# A minibinder for a MarR-type helix-turn-helix protein

Our target is an HTH MarR-type domain-containing protein from Lachnospiraceae, and the sequence may represent just one domain of it.

Target sequence: MKNIAIHTKLMYAFQRIRKVEIRPETGISKMEFFALQAIGGYQQKTGLPGIYVSELARNLRIASSQTSRMLKILEERELIGREIDNRDRRNTYVFLTEQGREVCRETQDSMKCFMKRVLQSMGEDRVEELISLCNELAEVMEREAMKNPGRPDWAADPKQPGKDNGDS

The site is mostly helical, with nonpolar side chains interspersed among polar and charged ones. Facing it is a minibinder of 78 residues, which reaches the target with three helices and the loop between the second and third.

Starting binder: SRLRRVLLLLRPIIKLARESSSDEEEDEEDEEEEAEEIIEAAENFAENFVDSFDDDDDDVSEEEKALIALFMAIWYFV

Computed backbone of the complex, before any changes:
């Protein structure tokens, strides 16, 4: 059995996807789009006027210095705004401007349009087969994780609050 | 929900991708914490992307929306 070869083939396929260049007409970069979507999504889900810069950096998983640099670029393009939190003047919110919301939506629409064309080119039968295989894979992985409950890789979890009271 | 079953694949895919970069010299504890943060970011991205589909996207099934979001997250984070 060649399980190692199958893992390598899967990773090659995913890496080919990552290498595809997709350029929306809005002209914003990958990371800029990610940031706009994260800011807008946070505002929509929470109803708050914006997101703290520290929270955004966590959501974007980039260093604080890179976050600050990117936010300056987005602000210069008038896609985001900043506001000092009245309750704590050391904290700053960032939020989407009206133009930022438009650019984010247009970029999302470009990506959707591209992917719809990709799926159309693959054909309905192939797309349905792919979806079925992905669902089956997810189900099998869930079941296999339950069959080996003993000590998975995460059995050495360093911090679980509920286990303080047991023997150690 | 059923809409997100395909998105459950993000976690194992991202873990596999980071293990494939085995030239890393960092501690296992730091690398595991980093992977978890990347997985959370990818899941948040995929959810926001799924949520961007609305009434104008009637030509895309719910399963296709999830598949698209999965591939967009792979494109971004893998």
């Amino acid at each position: 059995m060649k399980n190692i070869a199958i893992h390598t083939k899967l990773m090659y396929a995913f890496q080919r996807i990552r290498k595809v260049e997709i350029r929306p007409e809005t002209g914003i970069s990958k990371m800029e789009f990610f940031a706009l979507q994260a800011i807008g999504g946070y505002q929509q889900k929470t109803g708050l006027p914006g997101i703290y810069v520290s929270e955004l950096a966590r959501n974007l998983r980039i260093a604080s210095s890179q976050t600050s640099r990117m936010l300056k670029i987005l602000e210069e393009r008038e896609l985001i705004g900043r506001e000092i939190d009245n309750r704590d003047r050391r904290n700053t919110y960032v939020f989407l401007t009206e133009q930022g919301r438009e650019v984010c939506r247009e970029t999302q629409d470009s990506m959707k349009c591209f992917m719809k064309r990709v799926l159309q080119s693959m054909g309905e039968d192939r797309v349905e087969e792919l979806i079925s295989l992905c669902n089956e894979l997810a189900e099998v992985m869930e079941r296999e994780a339950m069959k080996n409950p003993g000590r998975p890789d995460w059995a050495a979890d360093p911090k679980q609050p509920g286990k303080d009271n047991g023997d150690s | 929900s059923r809409l997100r079953r395909v998105l459950l694949l993000l976690r194992p895919i991202i873990k596999l991708a980071r293990e494939s970069s085995s030239d890393e010299e960092e501690d296992e504890e730091d690398e595991e914490e980093e992977a978890e943060e990347i997985i959370e970011a990818a899941e948040n991205f995929a959810e926001n992307f799924v949520d961007s589909f609305d009434d104008d996207d009637d030509d895309v099934s719910e399963e296709e929306k999830a598949l698209i979001a999965l591939f967009m997250a792979i494109w971004y984070f893998v």

All the structures and binding outcomes here are computational predictions, not measurements. Each variant is built on the best design so far, which we call the working design, and is compared with it.

## The loop and the surrounding helices

We begin in the binder's loop with F to W at position 53, where the phenylalanine rests against target K112. The variant scores about level with the working design, so we keep F53. The tryptophan reaches both K112 and K116, but binder D57 loses its salt bridge to K112, and the gain and loss may cancel.

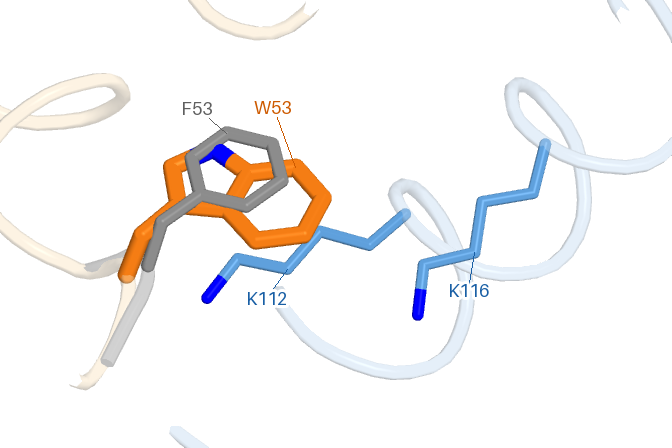
F to W at position 53 beside target K112 and K116, with the old side chain gray, the new one orange and target residues blue. Here and below, any dashes link polar atoms that lie close in one sampled model; some don't hold up in repeat predictions, and the text doesn't count them.

Next come two changes together, P to F at position 12 and F to L at position 71. The proline, in helix 1, touches target M141, and the phenylalanine, in helix 3, touches M115 and L130. The pair is predicted to stabilize the complex and enters the working design. Binder F12 still meets M141, L71 keeps M115, and binder L8 now lies against target A138 and M141. Removing a proline may let helix 1 settle more regularly, though we cannot divide the credit between the changes.

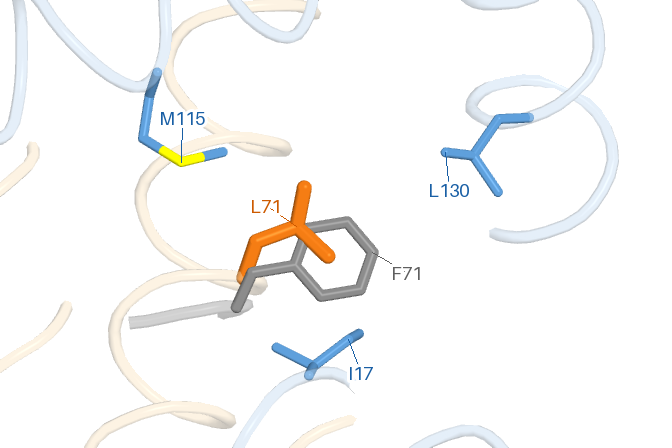
F to L at position 71, with target I17, M115 and L130.

In helix 2, take E to H at position 34, where the glutamate only grazes target R61. The prediction hardly moves, and E34 stays. Histidine sits just as loosely by R61, suggesting that this position contributes little.

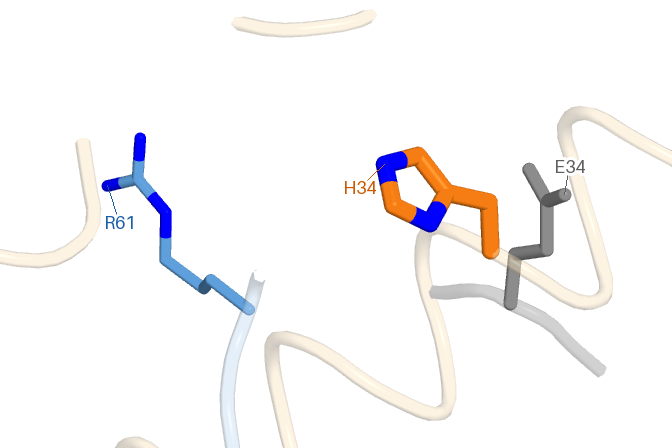
E to H at position 34, near target R61.

Now combine F to I at position 45 with W to E at position 75. Binder F45 leans on target F33 and Q37. Binder W75 nestles among target I17, R18, I22, K30 and M111, with hydrogen bonds to the V20 backbone and to K30. This variant comes out far behind in the prediction and is dropped. The isoleucine meets target F34 instead, while the glutamate holds only K30, by a hydrogen bond and a salt bridge. That charge pair probably cannot replace the broad surface of the indole ring, although position 45 may share the cost.

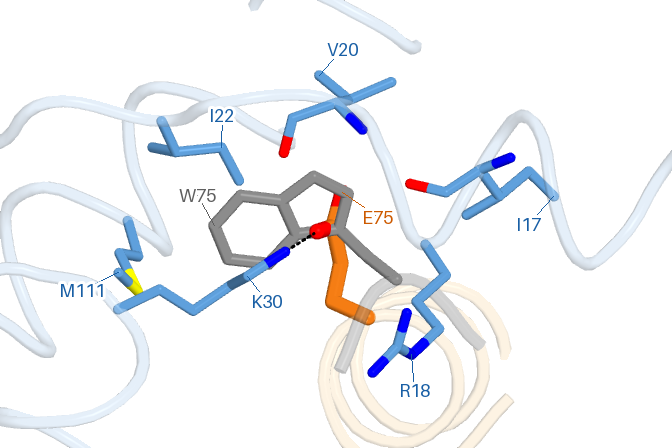
W to E at position 75, among target I17, R18, V20, I22, K30 and M111.

Consider F to M at position 49 with M to R at position 72. Both original residues touch target M111, with F49 also reaching K112 and M72 reaching M115. The combination is computed to be unfavorable, and we set it aside. Binder M49 merely brushes K112, and R72 lies against the same methionines as before. A lost ring contact or a charge in nonpolar surroundings could each explain the result.

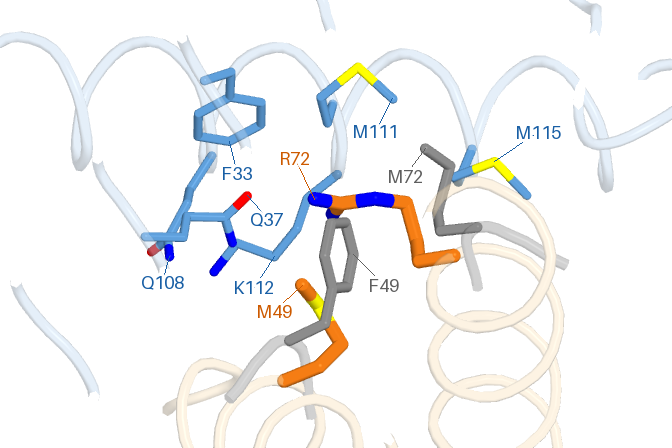
F to M at position 49 and M to R at position 72, with target residues including M111, K112 and M115.

## Along the three helices

On helix 1 we try L to M at position 16, where leucine contacts target H7, L10 and M11. The two designs are about equal by the score, so L16 remains. Methionine keeps those partners and adds F14, while binder E37 loses its salt bridge to target R61. Either nonpolar side chain seems to fit.

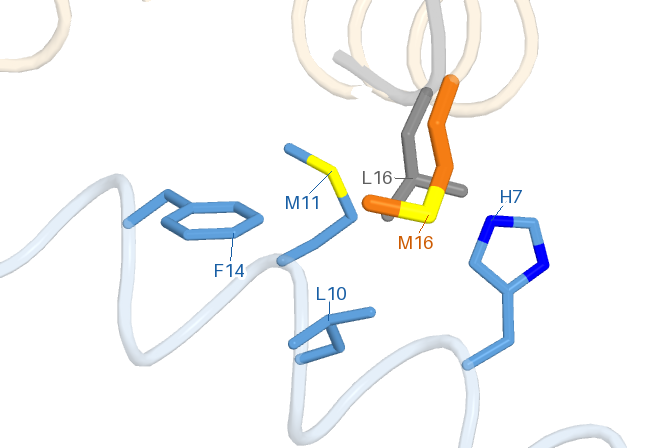
L to M at position 16, with target H7, L10, M11 and F14.

What about I to R at position 38? In the working design, this helix 2 isoleucine has no lasting contact with the target. The change is computed to be neutral and is not kept. Arginine finds no steady partner either, which probably explains the tolerance.

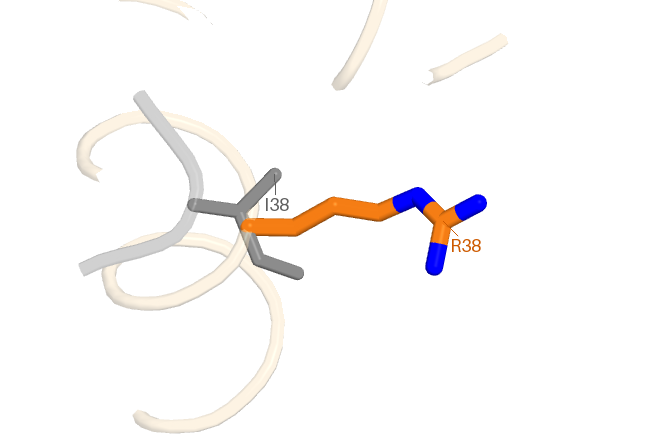
I to R at position 38, with no target residue close enough to be drawn.

Returning to helix 3, we make L to Q at position 71, where leucine sits against target M115. The variant scores far below the working design, and leucine stays. Glutamine still touches M115, so contact alone is not enough. Its amide needs hydrogen-bond partners that this nonpolar patch probably cannot supply, a problem that neither leucine nor the original phenylalanine has.

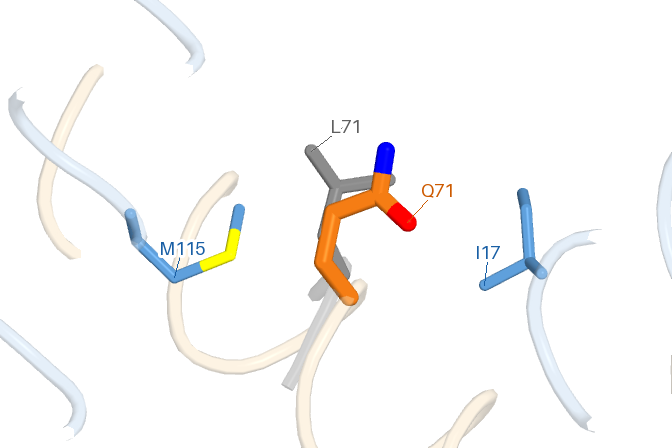
L to Q at position 71, with target I17 and M115.

Here are two changes in helix 2, E to L at position 34 and N to H at position 44. The old residues just skim target R61 and K45, respectively. The pair comes out roughly even in the prediction, and neither change is retained. Leucine lightly touches target R58, and histidine stays loosely beside K45. Both positions appear peripheral.

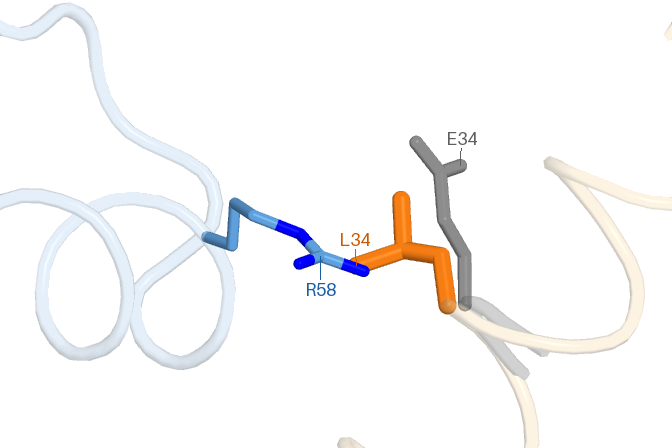
E to L at position 34, near target R58, with the old binder laid onto the new pose.

## Around target K112 and K116

We pair D to N at position 57 with I to L at position 68. The loop aspartate forms salt bridges with target K112 and K116, and the helix 3 isoleucine contacts M115 and L119. Together the changes are predicted to destabilize the complex greatly, so both are discarded. Leucine keeps the same partners, but asparagine has no steady contact. Binder D58 takes over the lysines, while D59 loses K116. A rearranged loop may be responsible, or leucine's different branching may fit poorly.

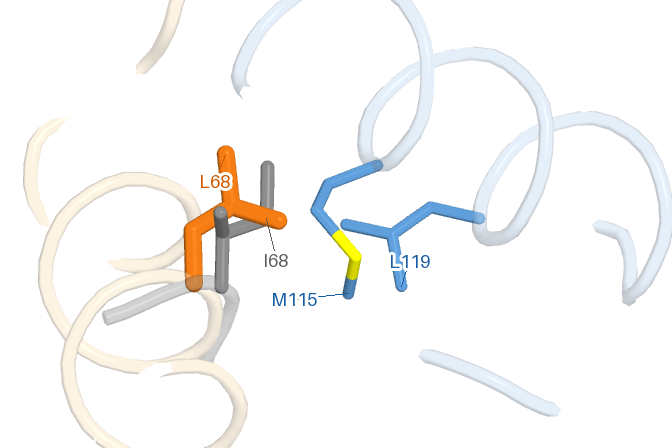
I to L at position 68, with target M115 and L119.

Take F to A at position 49 together with D to N at position 59. The ring contacts target M111 and K112, and the aspartate pairs with K116. This variant is inferior by the score and goes no further. Alanine scarcely reaches target Q108 and K112, asparagine makes no stable contact, and binder D57 loses its salt bridges too. Both packing and charge pairing suffer, so either change could be the cause.

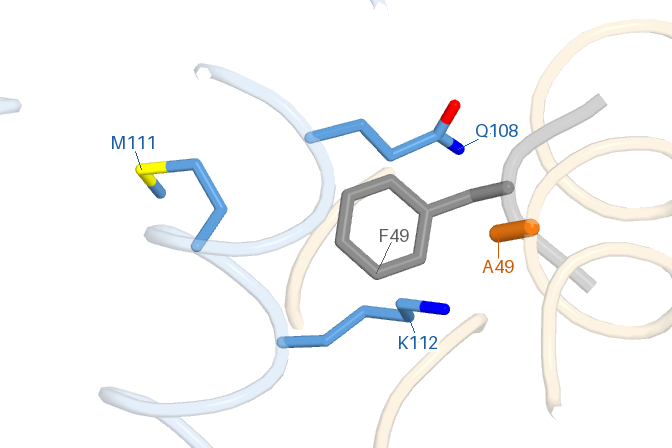
F to A at position 49, with target Q108, M111 and K112.

Back in the loop, we try F to K at position 53, replacing the ring that lies against target K112. The change is computed to be unfavorable, and F53 is retained. The new lysine has no steady partner, and binder S52 loses its backbone hydrogen bond to K112. Phenylalanine and tryptophan can both cover the hydrocarbon stem of a target lysine, whereas another positive charge is probably repelled.

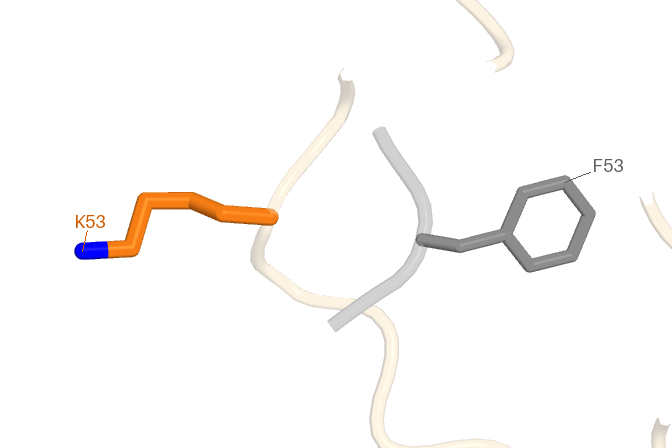
F to K at position 53, with the old binder laid onto the new pose and no target residue close enough to be drawn.

One residue away is S to T at position 52, where the helix 2 serine makes that backbone hydrogen bond to target K112. The variant comes out ahead in the prediction and becomes the working design. Threonine keeps the bond, adds a further hydrogen bond to K112 and presses against target Q108. Its extra methyl group may fill space while steadying the hydroxyl. Farther off, binder Y76 and F77 gain contacts with target L60 and R61, which may also help.

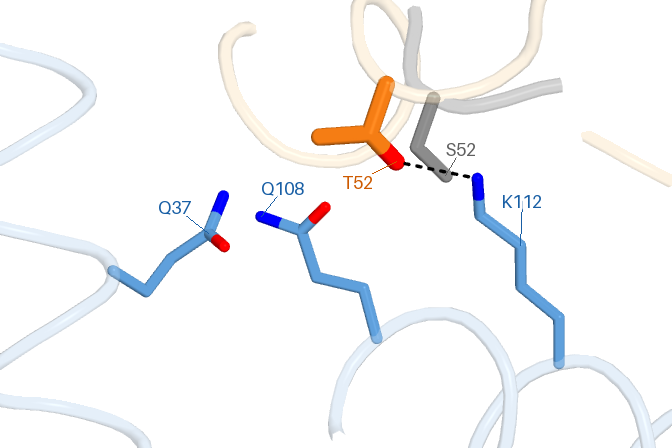
S to T at position 52, with target Q37, Q108 and K112.

## The first and third helices

Now we make I to E at position 13 and E to Y at position 64. The isoleucine touches target F14, and the glutamate touches L119. The pair is markedly inferior by the score and is dropped. Binder E13 remains against F14, and Y64 spreads over target L119, V127 and I131, while the added hydrogen bond from binder T52 disappears. An acid against a nonpolar ring is a plausible culprit, but the bulky tyrosine could also shift the binder.

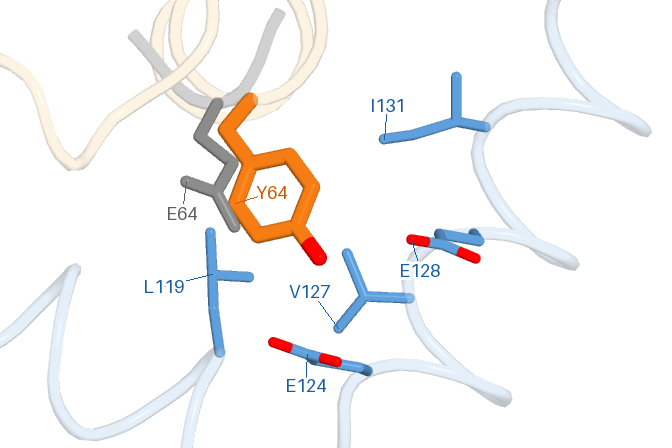
E to Y at position 64, with target residues including L119, V127 and I131.

On helix 1, consider S to E at position 20 with S to N at position 21. The first serine grazes target H7 and M11, and the second has no regular partner. The effect is computed to be negligible, so both serines stay. Binder E20 hydrogen-bonds to H7 and lies against M11, while N21 remains free. Binder R4 loses its salt bridge to target E142, perhaps offsetting the gain.

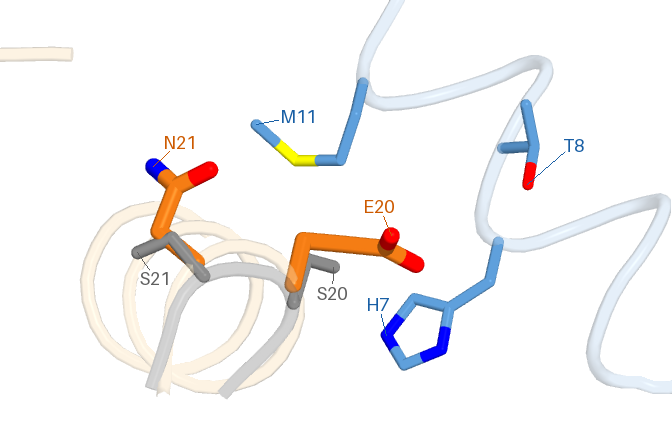
S to E at position 20 and S to N at position 21, with target H7, T8 and M11.

Try L to K at position 8, where leucine contacts target A138, M141 and E142. The variant scores about the same as the working design, which keeps L8. Lysine gives up A138 and M141 and forms a salt bridge with E142, while binder R4 loses its own. One charge pair appears simply to replace another.

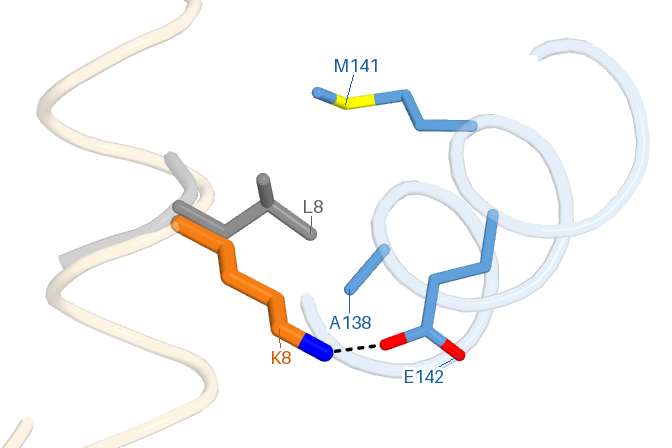
L to K at position 8, with target A138, M141 and E142.

We also combine R to S at position 5 with W to Q at position 75. The arginine rests on target A138, and the tryptophan fills its pocket, which now includes target F34. The result scores below the working design and is not adopted. Serine makes only glancing contact with target N135 and A138. Glutamine hydrogen-bonds to K30 and the backbone of I17 and V20, but the ring's packing is gone. As with glutamate here, polar bonds seem a poor substitute, though the accompanying change again prevents a firm attribution.

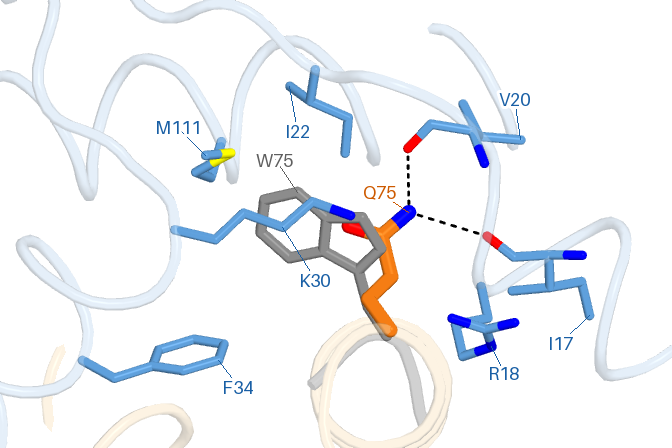
W to Q at position 75, with target I17, R18, V20, I22, K30, F34 and M111.

## The whole interface

The best design carries P to F at position 12, F to L at position 71 and S to T at position 52. It scores above the starting binder, and its interface is predicted with confidence.

Final binder: SRLRRVLLLLRFIIKLARESSSDEEEDEEDEEEEAEEIIEAAENFAENFVDTFDDDDDDVSEEEKALIALLMAIWYFV

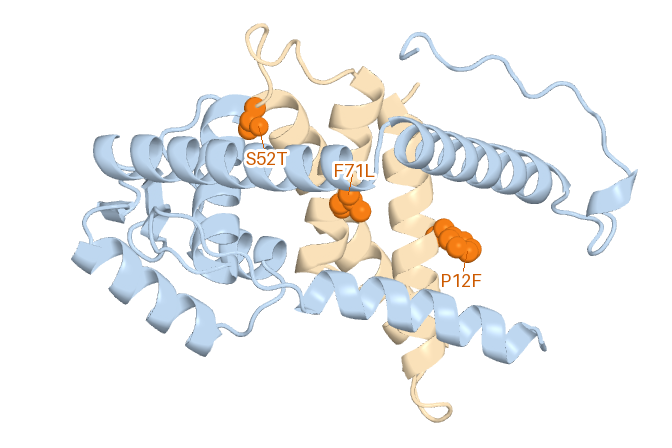
The final complex, with the target pale blue, the binder pale orange and side chains that differ from the start as orange spheres.

So what does this target want? The predictions favor a nonpolar core, most clearly at binder position 71, where leucine suits target M115. They also support keeping W75 in its pocket, I13 against target F14, F45 against target F34, and I68 and M72 around target M115, although these were changed only in pairs. On helix 1, F12 covers target L137 and M141 in the best design.

Around target K112 and K116, the predictions favor threonine at binder position 52 and an aromatic ring at 53. With less certainty, they favor phenylalanine at 49 and aspartates at 57 and 59. Binder positions 8, 16, 20, 21, 34, 38 and 44 tolerate the replacements tried, with no predicted gain.

The predictions argue against a polar side chain at position 71, a positive charge at 53 and, more tentatively, trading nonpolar packing at 13 or 75 for polar groups.